# Side-chain replacements in a nanobody against an archaeal protein

The target was a protein from a Thermoproteota archaeon, annotated as containing a UDP-3-O-[3-hydroxymyristoyl] glucosamine N-acyltransferase non-repeat region domain. The sequence used may represent a single domain.

Target sequence: MTFTNDMYPRAVSDSWEICKTLVKKGASIGANATIICNTTLGEYCMIGSGAVVTRDVPAHGLVVGNPARLVGYVCKCGQPLKDEISRDDKSIKMQCSKCNNETVISIKK

Starting nanobody (VHH), numbered sequentially along the chain: EVQLVESGGGLVQAGGSLRLSCVASGITDSDGLYAWYRQPPGNERDWVATIFRDVTDYADSVKGRFTVSRDNAKNTLYLQMNSLEPEDTATYYCWDEFKKIWGQGTLVTVSS

Here is the predicted structure of the unmutated complex.
């Protein structure tokens, strides 16, 4: 048995683990998503329903599809981030239009 | 307040087609993350399809038969269902994943 078809929290805690996936604080996993082992789900990322995650997801990243691809970023409140405030060579600062929180997105791995 | 209203369900013969609509009323965002789910009688709600912008994805059981699409001018999400089978009988729901809002559902019955 592998992670590929299991809901993440239940499968990771059971006796059938053969590799590890790290789920960080506030990560949101949509129904019927598949998480391939040896990946990290970054803080407050959002995995769309039905997505198949095959690589690490950055903090606040929104990924959808099979294979999942990064299509945007989300606030810790769960709303999509659209408004870029500033950018440098390491990060993007974005503002949530709903709650006005600022989120710093790392763009260096 | 945003509400989702599904329509287009009904009775159809196996092999037939239906097109479901989900209209968002109220203030909506063209960059919404939407999905279709279905609940067969007496069973749990199952994921069917997801759409975000031009990215779509489908459950294996419907891939090749169902197509999700969106008309942003009308704030309407569609599910085109072709080659329907009795196992497709269910109440179909649209889901706004960002806002965590379900529609009321529309019943599809596929007779043999």

The site on the target combined strand residues, including the hydrophobic L62, V64 and V71, with loop residues such as M46, S49, G50, Q79 and P80. Every structure and every effect on binding described here was computed, not measured.

In the starting binder, framework residues Y37 and W47 met the target around A31, N32 and S49, while T50 and E97 also hydrogen-bonded to the target's S49. The binder's F52, V55 and F98 lay on the hydrophobic surface, and its D29 and D31 reached the target's K82. Each step modified the working design, meaning the best so far, and was compared with it.

## 1. Position 54

Replacing D with S at position 54, in CDR2, left predicted binding about the same. Neither side chain held a steady contact with the target, so the lost charge apparently mattered little. The binder's Y37 gained packing against the target's S49, without evident benefit. The replacement was not kept.

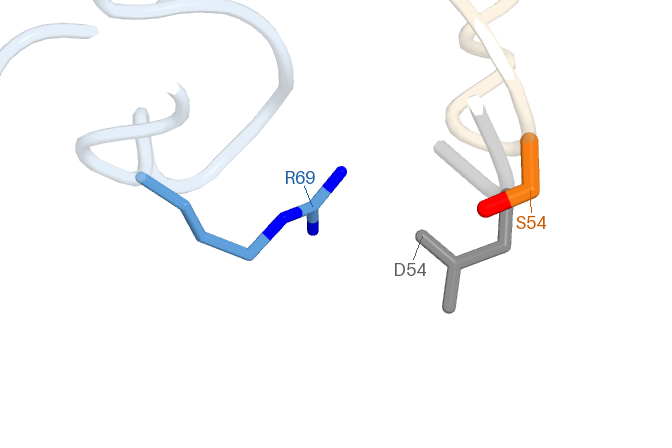
D to S at position 54 near the target's R69, with the old side chain gray, the new one orange and target residues blue. The close-ups each come from a single predicted structure, whose polar contacts are dashed; the text follows the consensus of the predictions, so the two can differ.

## 2. Positions 33, 57 and 98

Three replacements, L to F at position 33, D to Y at position 57 and F to L at position 98, brought a large predicted loss and were discarded. The variant had no reliable bound arrangement. Previously, L33 in CDR1 had grazed the target's M46, L62 and V64, and D57 in CDR2 had rested on its G65. F98 in CDR3 had covered the target's M46, L62 and P80. Crowding by the new rings or loss of the old one could each have contributed.

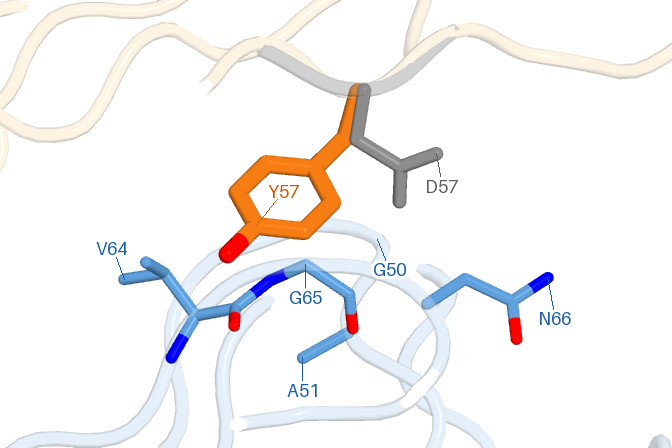
D to Y at position 57, overlaid on the earlier pose, with the target's G50, V64, G65 and N66.

## 3. Positions 31 and 33

With D to E at position 31 and L to Y at position 33, the binder was predicted to bind far worse, and the pair was dropped. Its placement became uncertain. D31 had lain against the target's K82, and glutamate preserved its charge, whereas tyrosine brought a bulky, polar-tipped ring to a hydrophobic patch. The ring seemed the likelier cause, although it was not tested alone.

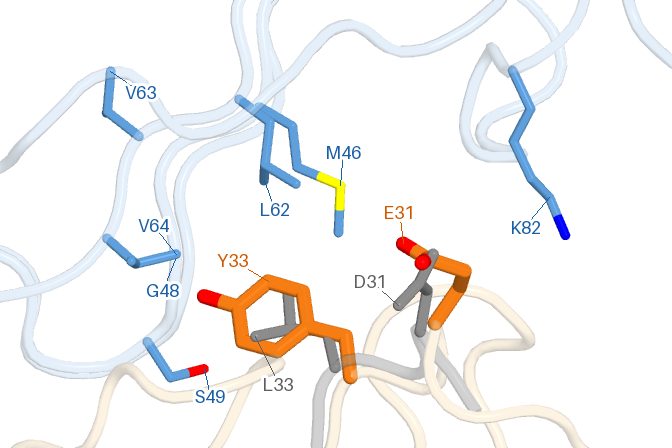
L to Y at position 33 and D to E at position 31, with the target's M46, L62, V64 and K82.

## 4. Position 54

Changing D to T at position 54 made no appreciable difference to predicted binding. Like serine, threonine found no lasting partner. The binder's Y37 again packed against the target's S49, while F98 lost its backbone hydrogen bond to the target's Q79. Aspartate was retained.

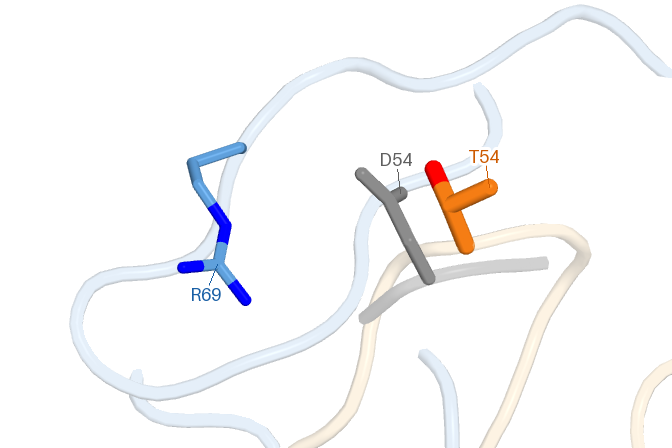
D to T at position 54, near the target's R69.

## 5. Positions 29, 31 and 100

Predicted binding was weaker after D to S at position 29, D to E at position 31 and K to Y at position 100. Serine gave up the salt bridge to the target's K82, and E31 left that lysine and only brushed the target's P80. In CDR3, Y100 lost the faint contact that lysine had made with the target's S28. Contacts had been removed with little in exchange, which plausibly explained the loss. None of the replacements was kept.

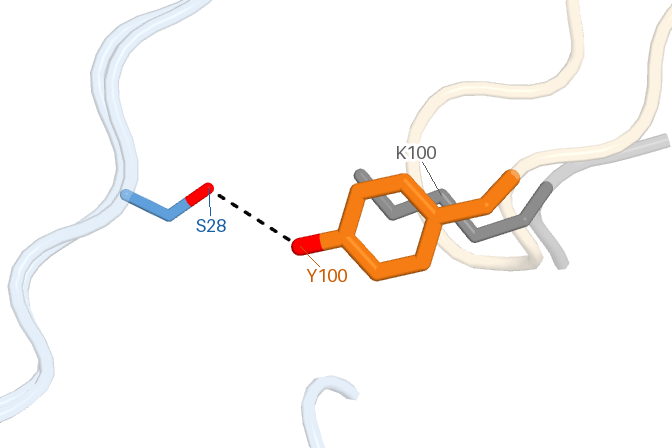
K to Y at position 100, with the target's S28.

## 6. Positions 33, 57 and 98

The combination of L to M at position 33, D to N at position 57 and F to Y at position 98 gave a predicted loss. Flexible M33 nevertheless packed against the target's L62 and V64, and N57 added a hydrogen bond to the backbone of its G50. Y98 kept the packing of phenylalanine but lost the backbone hydrogen bond to the target's Q79. The added hydroxyl may have suited this nonpolar surface poorly, but the contacts offered no clear explanation. The working design stood.

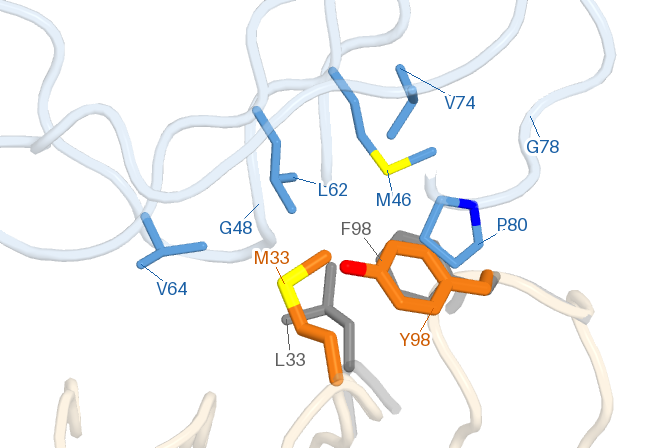
F to Y at position 98 and L to M at position 33, with the target's M46, L62, V64 and P80.

## 7. Positions 33 and 52

Replacing L with I at position 33 and F with Y at position 52 made predicted binding much weaker, with no dependable pose. F52, in CDR2, had packed against the target's L62 and V71, on the same patch that L33 skirted. Both replacements were chemically modest, one moving a branch closer to the backbone and the other adding a hydroxyl. This step could not separate them, and the variant was set aside.

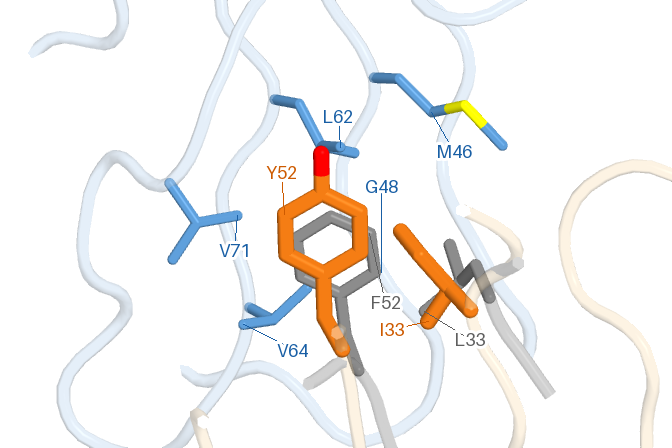
F to Y at position 52 and L to I at position 33, with the target's M46, L62, V64 and V71.

## 8. Positions 29, 52 and 57

After D to N at position 29, F to Y at position 52 and D to T at position 57, predicted binding was stronger. Y52 kept the packing on the target's L62 and V71 and extended it to V64. T57 rested on the target's G50 instead of G65, and N29 had no steady contact, so the salt bridge to the target's K82 proved dispensable here.

Broader hydrophobic coverage and the removal of acidic charges might both have helped. Because Y52 was accommodated, isoleucine at position 33 became the main suspect in step 7. All three replacements entered the working design.

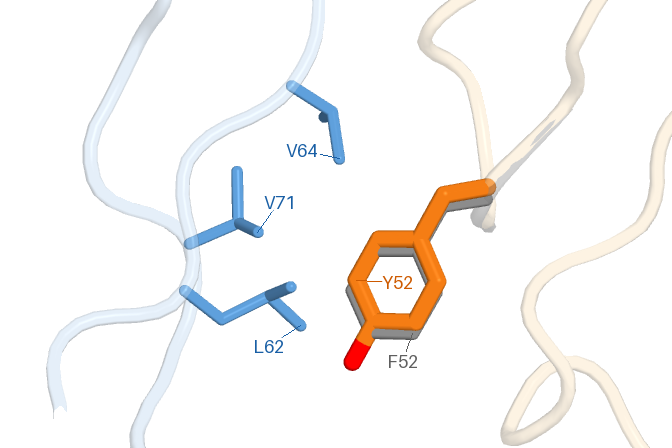
F to Y at position 52, with the target's L62, V64 and V71.

## 9. Position 30

Predicted binding was essentially unchanged by S to E at position 30. Neither residue engaged the target steadily, suggesting that this CDR1 side chain mostly faced solvent. Serine stayed in the working design.

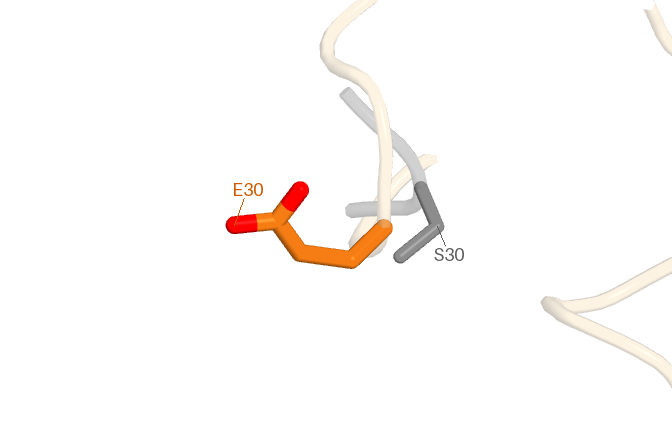
S to E at position 30, with no target residue close enough to be drawn.

## 10. Positions 30 and 55

Pairing S to E at position 30 with V to I at position 55 produced a predicted gain. In CDR2, valine had packed on the target's V64, and the longer isoleucine also reached its R69, presumably along the nonpolar part of that side chain. The binder's T57 now lay against the target's G65 and N66, while E30 only grazed its K82. Since E30 alone had made no difference, I55 was the probable source of the gain. Both were carried forward.

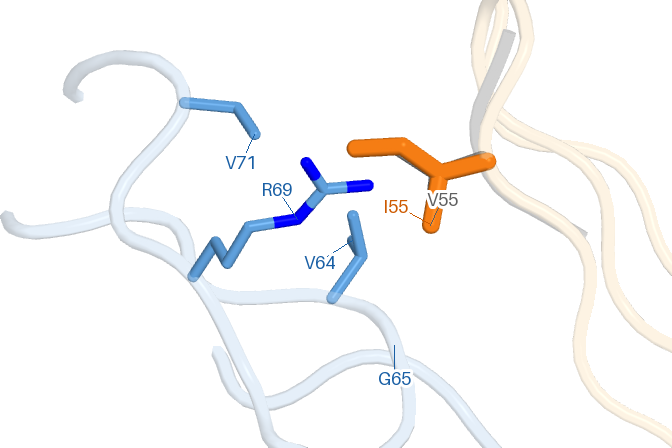
V to I at position 55, with the target's V64, G65, R69 and V71.

## 11. Positions 33, 50 and 98

A large predicted loss followed L to G at position 33, T to S at position 50 and F to H at position 98. No trustworthy complex emerged. Glycine removed the side chain that had packed on the target's V64, and histidine made the ring over its M46, L62 and P80 more polar. Serine kept a hydroxyl where T50, in CDR2, had bonded to the target's S49 backbone. All three reduced nonpolar surface, a plausible shared cause, and none was kept.

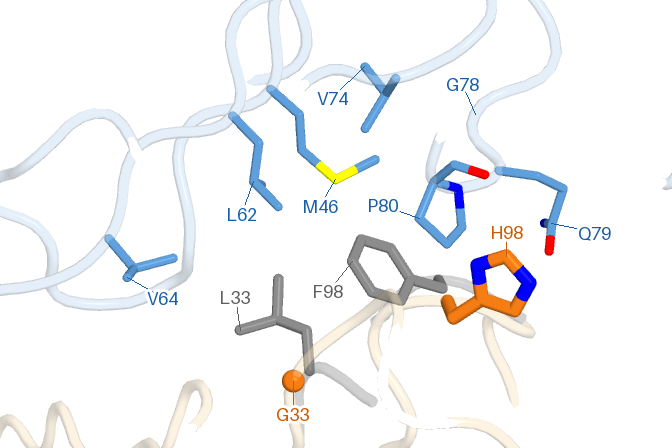
F to H at position 98 and L to G at position 33, overlaid on the earlier pose, with the target's M46, L62, V64 and P80.

## 12. Position 99

With K to N at position 99, in CDR3, the binder was predicted to bind better. Lysine had made only glancing contact with the target's Q79, whereas asparagine hydrogen-bonded to it. The binder's N29 also gained a hydrogen bond to Q79 and packed against the target's P80. A short amide, able to donate and accept hydrogen bonds, appeared to suit this loop better than a long cation. N99 joined the working design.

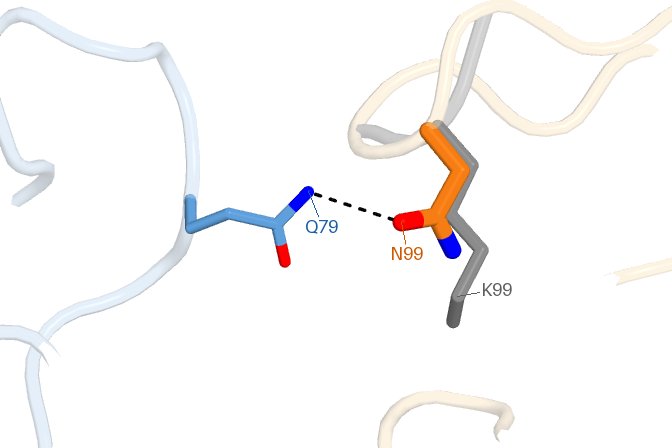
K to N at position 99, with the target's Q79.

## 13. Positions 29, 57 and 99

The replacements N to D at position 29, T to W at position 57 and N to S at position 99 weakened predicted binding and were rejected. D29 recovered the salt bridge to the target's K82. W57 spread over the target's G50, A51, V64 and G65 and bonded to the backbone of S49 and G50. However, positions 29 and 99 both lost their hydrogen bonds to the target's Q79. Those bonds may have been worth more than the new contacts, or tryptophan may have carried a cost of its own.

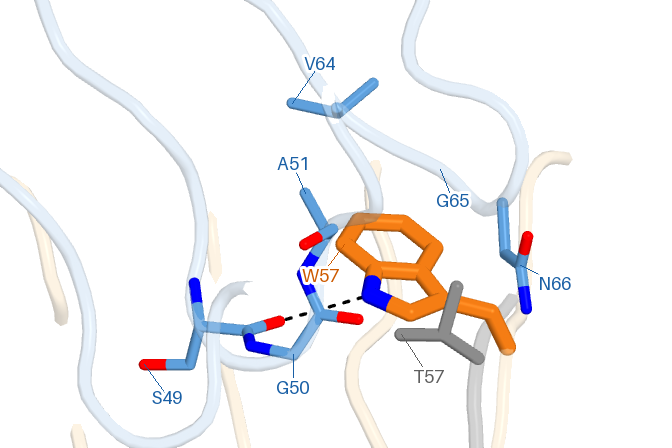
T to W at position 57, with the target's S49, G50, A51, V64 and G65.

## 14. Positions 33 and 97

Changing L to W at position 33 and E to N at position 97 left the binder predicted to bind much worse, without a settled orientation. E97, in CDR3, had hydrogen-bonded to both the backbone and side chain of the target's S49, which a shorter, neutral residue might not manage. Tryptophan may also have been too large for leucine's place beside the target's M46, G48, L62 and V64. The pair was discarded.

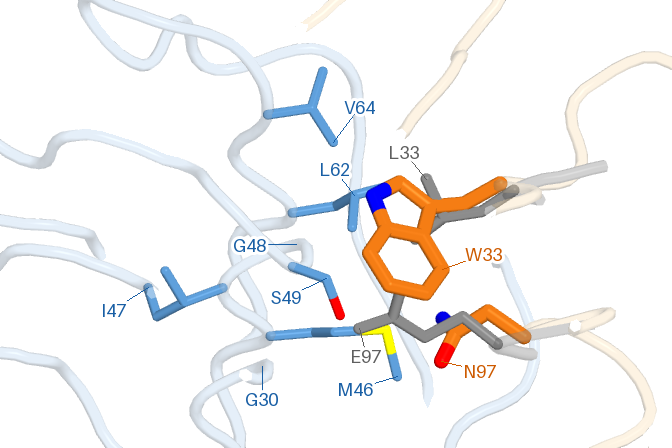
L to W at position 33 and E to N at position 97, overlaid on the earlier pose, with the target's M46, G48, S49, L62 and V64.

## 15. Positions 29, 52 and 53

Predicted binding was far weaker with N to Y at position 29, Y to R at position 52 and R to G at position 53. Y29 still engaged the target's Q79 and P80. R52 reached the target's L62 and V64 but not V71, and G53 lost arginine's slight contact with that same valine. A charge on the hydrophobic patch and a more flexible CDR2 were both possible causes. The working design was retained.

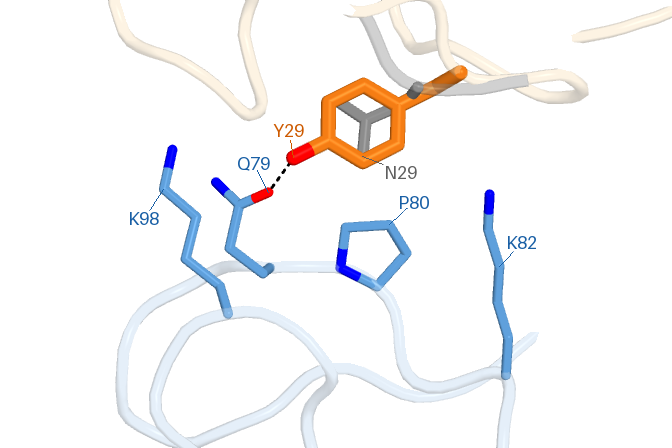
N to Y at position 29, with the target's Q79, P80 and K82.

## 16. Positions 29, 33 and 99

Together, N to G at position 29, L to D at position 33 and N to Q at position 99 caused a large predicted loss, and the binder could no longer be placed reliably. The replacements altered both asparagines that had bonded to the target's Q79 and set a carboxylate beside its M46, L62 and V64. Burying that charge would probably be costly, though its share was not isolated. None was adopted.

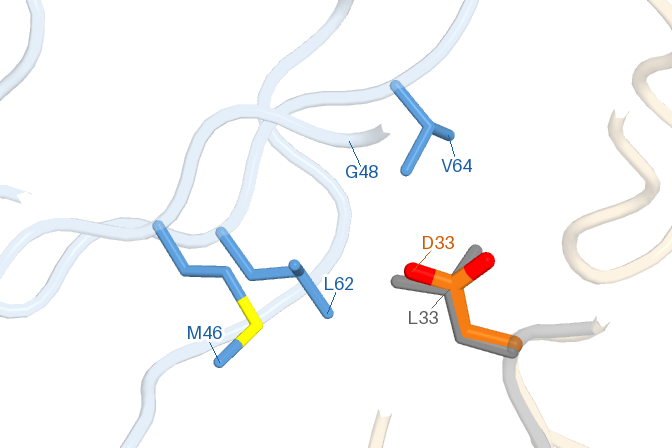
L to D at position 33, overlaid on the earlier pose, with the target's M46, G48, L62 and V64.

## The resulting design and what the target favored

The best design was that of step 12. It differed from the start in carrying N29, E30, Y52, I55, T57 and N99, had a confidently modelled interface, and was predicted to bind far better.

Final sequence: EVQLVESGGGLVQAGGSLRLSCVASGITNEDGLYAWYRQPPGNERDWVATIYRDITTYADSVKGRFTVSRDNAKNTLYLQMNSLEPEDTATYYCWDEFNKIWGQGTLVTVSS

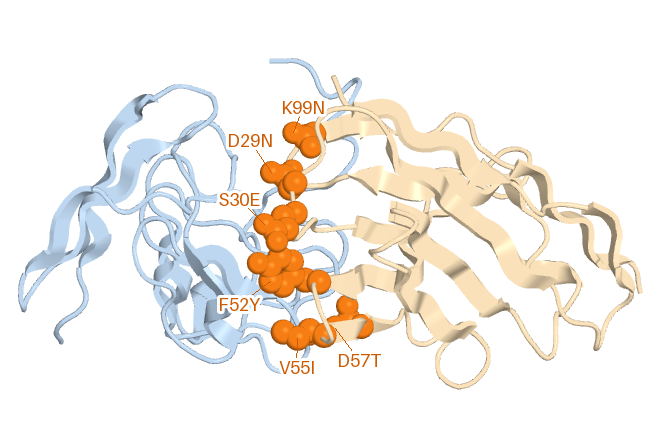
The whole final complex, with the target pale blue, the binder pale orange and the side chains that differ from the start as orange spheres.

The predictions favored nonpolar coverage of the target's M46, L62, V64, V71 and P80, supplied by aromatic rings at binder positions 52 and 98 and by isoleucine at 55. Around the target's S49, the favored designs kept hydrogen bonds from Y37, T50 and E97 and packing from W47, although the two framework residues were never varied. Asparagines at binder positions 29 and 99 suited the target's Q79, and a compact threonine at 57 sufficed against its G65. Positions 30 and 54 seemed to matter little.

The predictions argued for keeping L33 despite its light contacts, since every variant that replaced it fared worse, though always alongside other replacements. With the same caveat, they disfavored replacing F98, shortening E97, placing charge against the hydrophobic patch, or trading the hydrogen bonds to the target's Q79 for a salt bridge to its K82.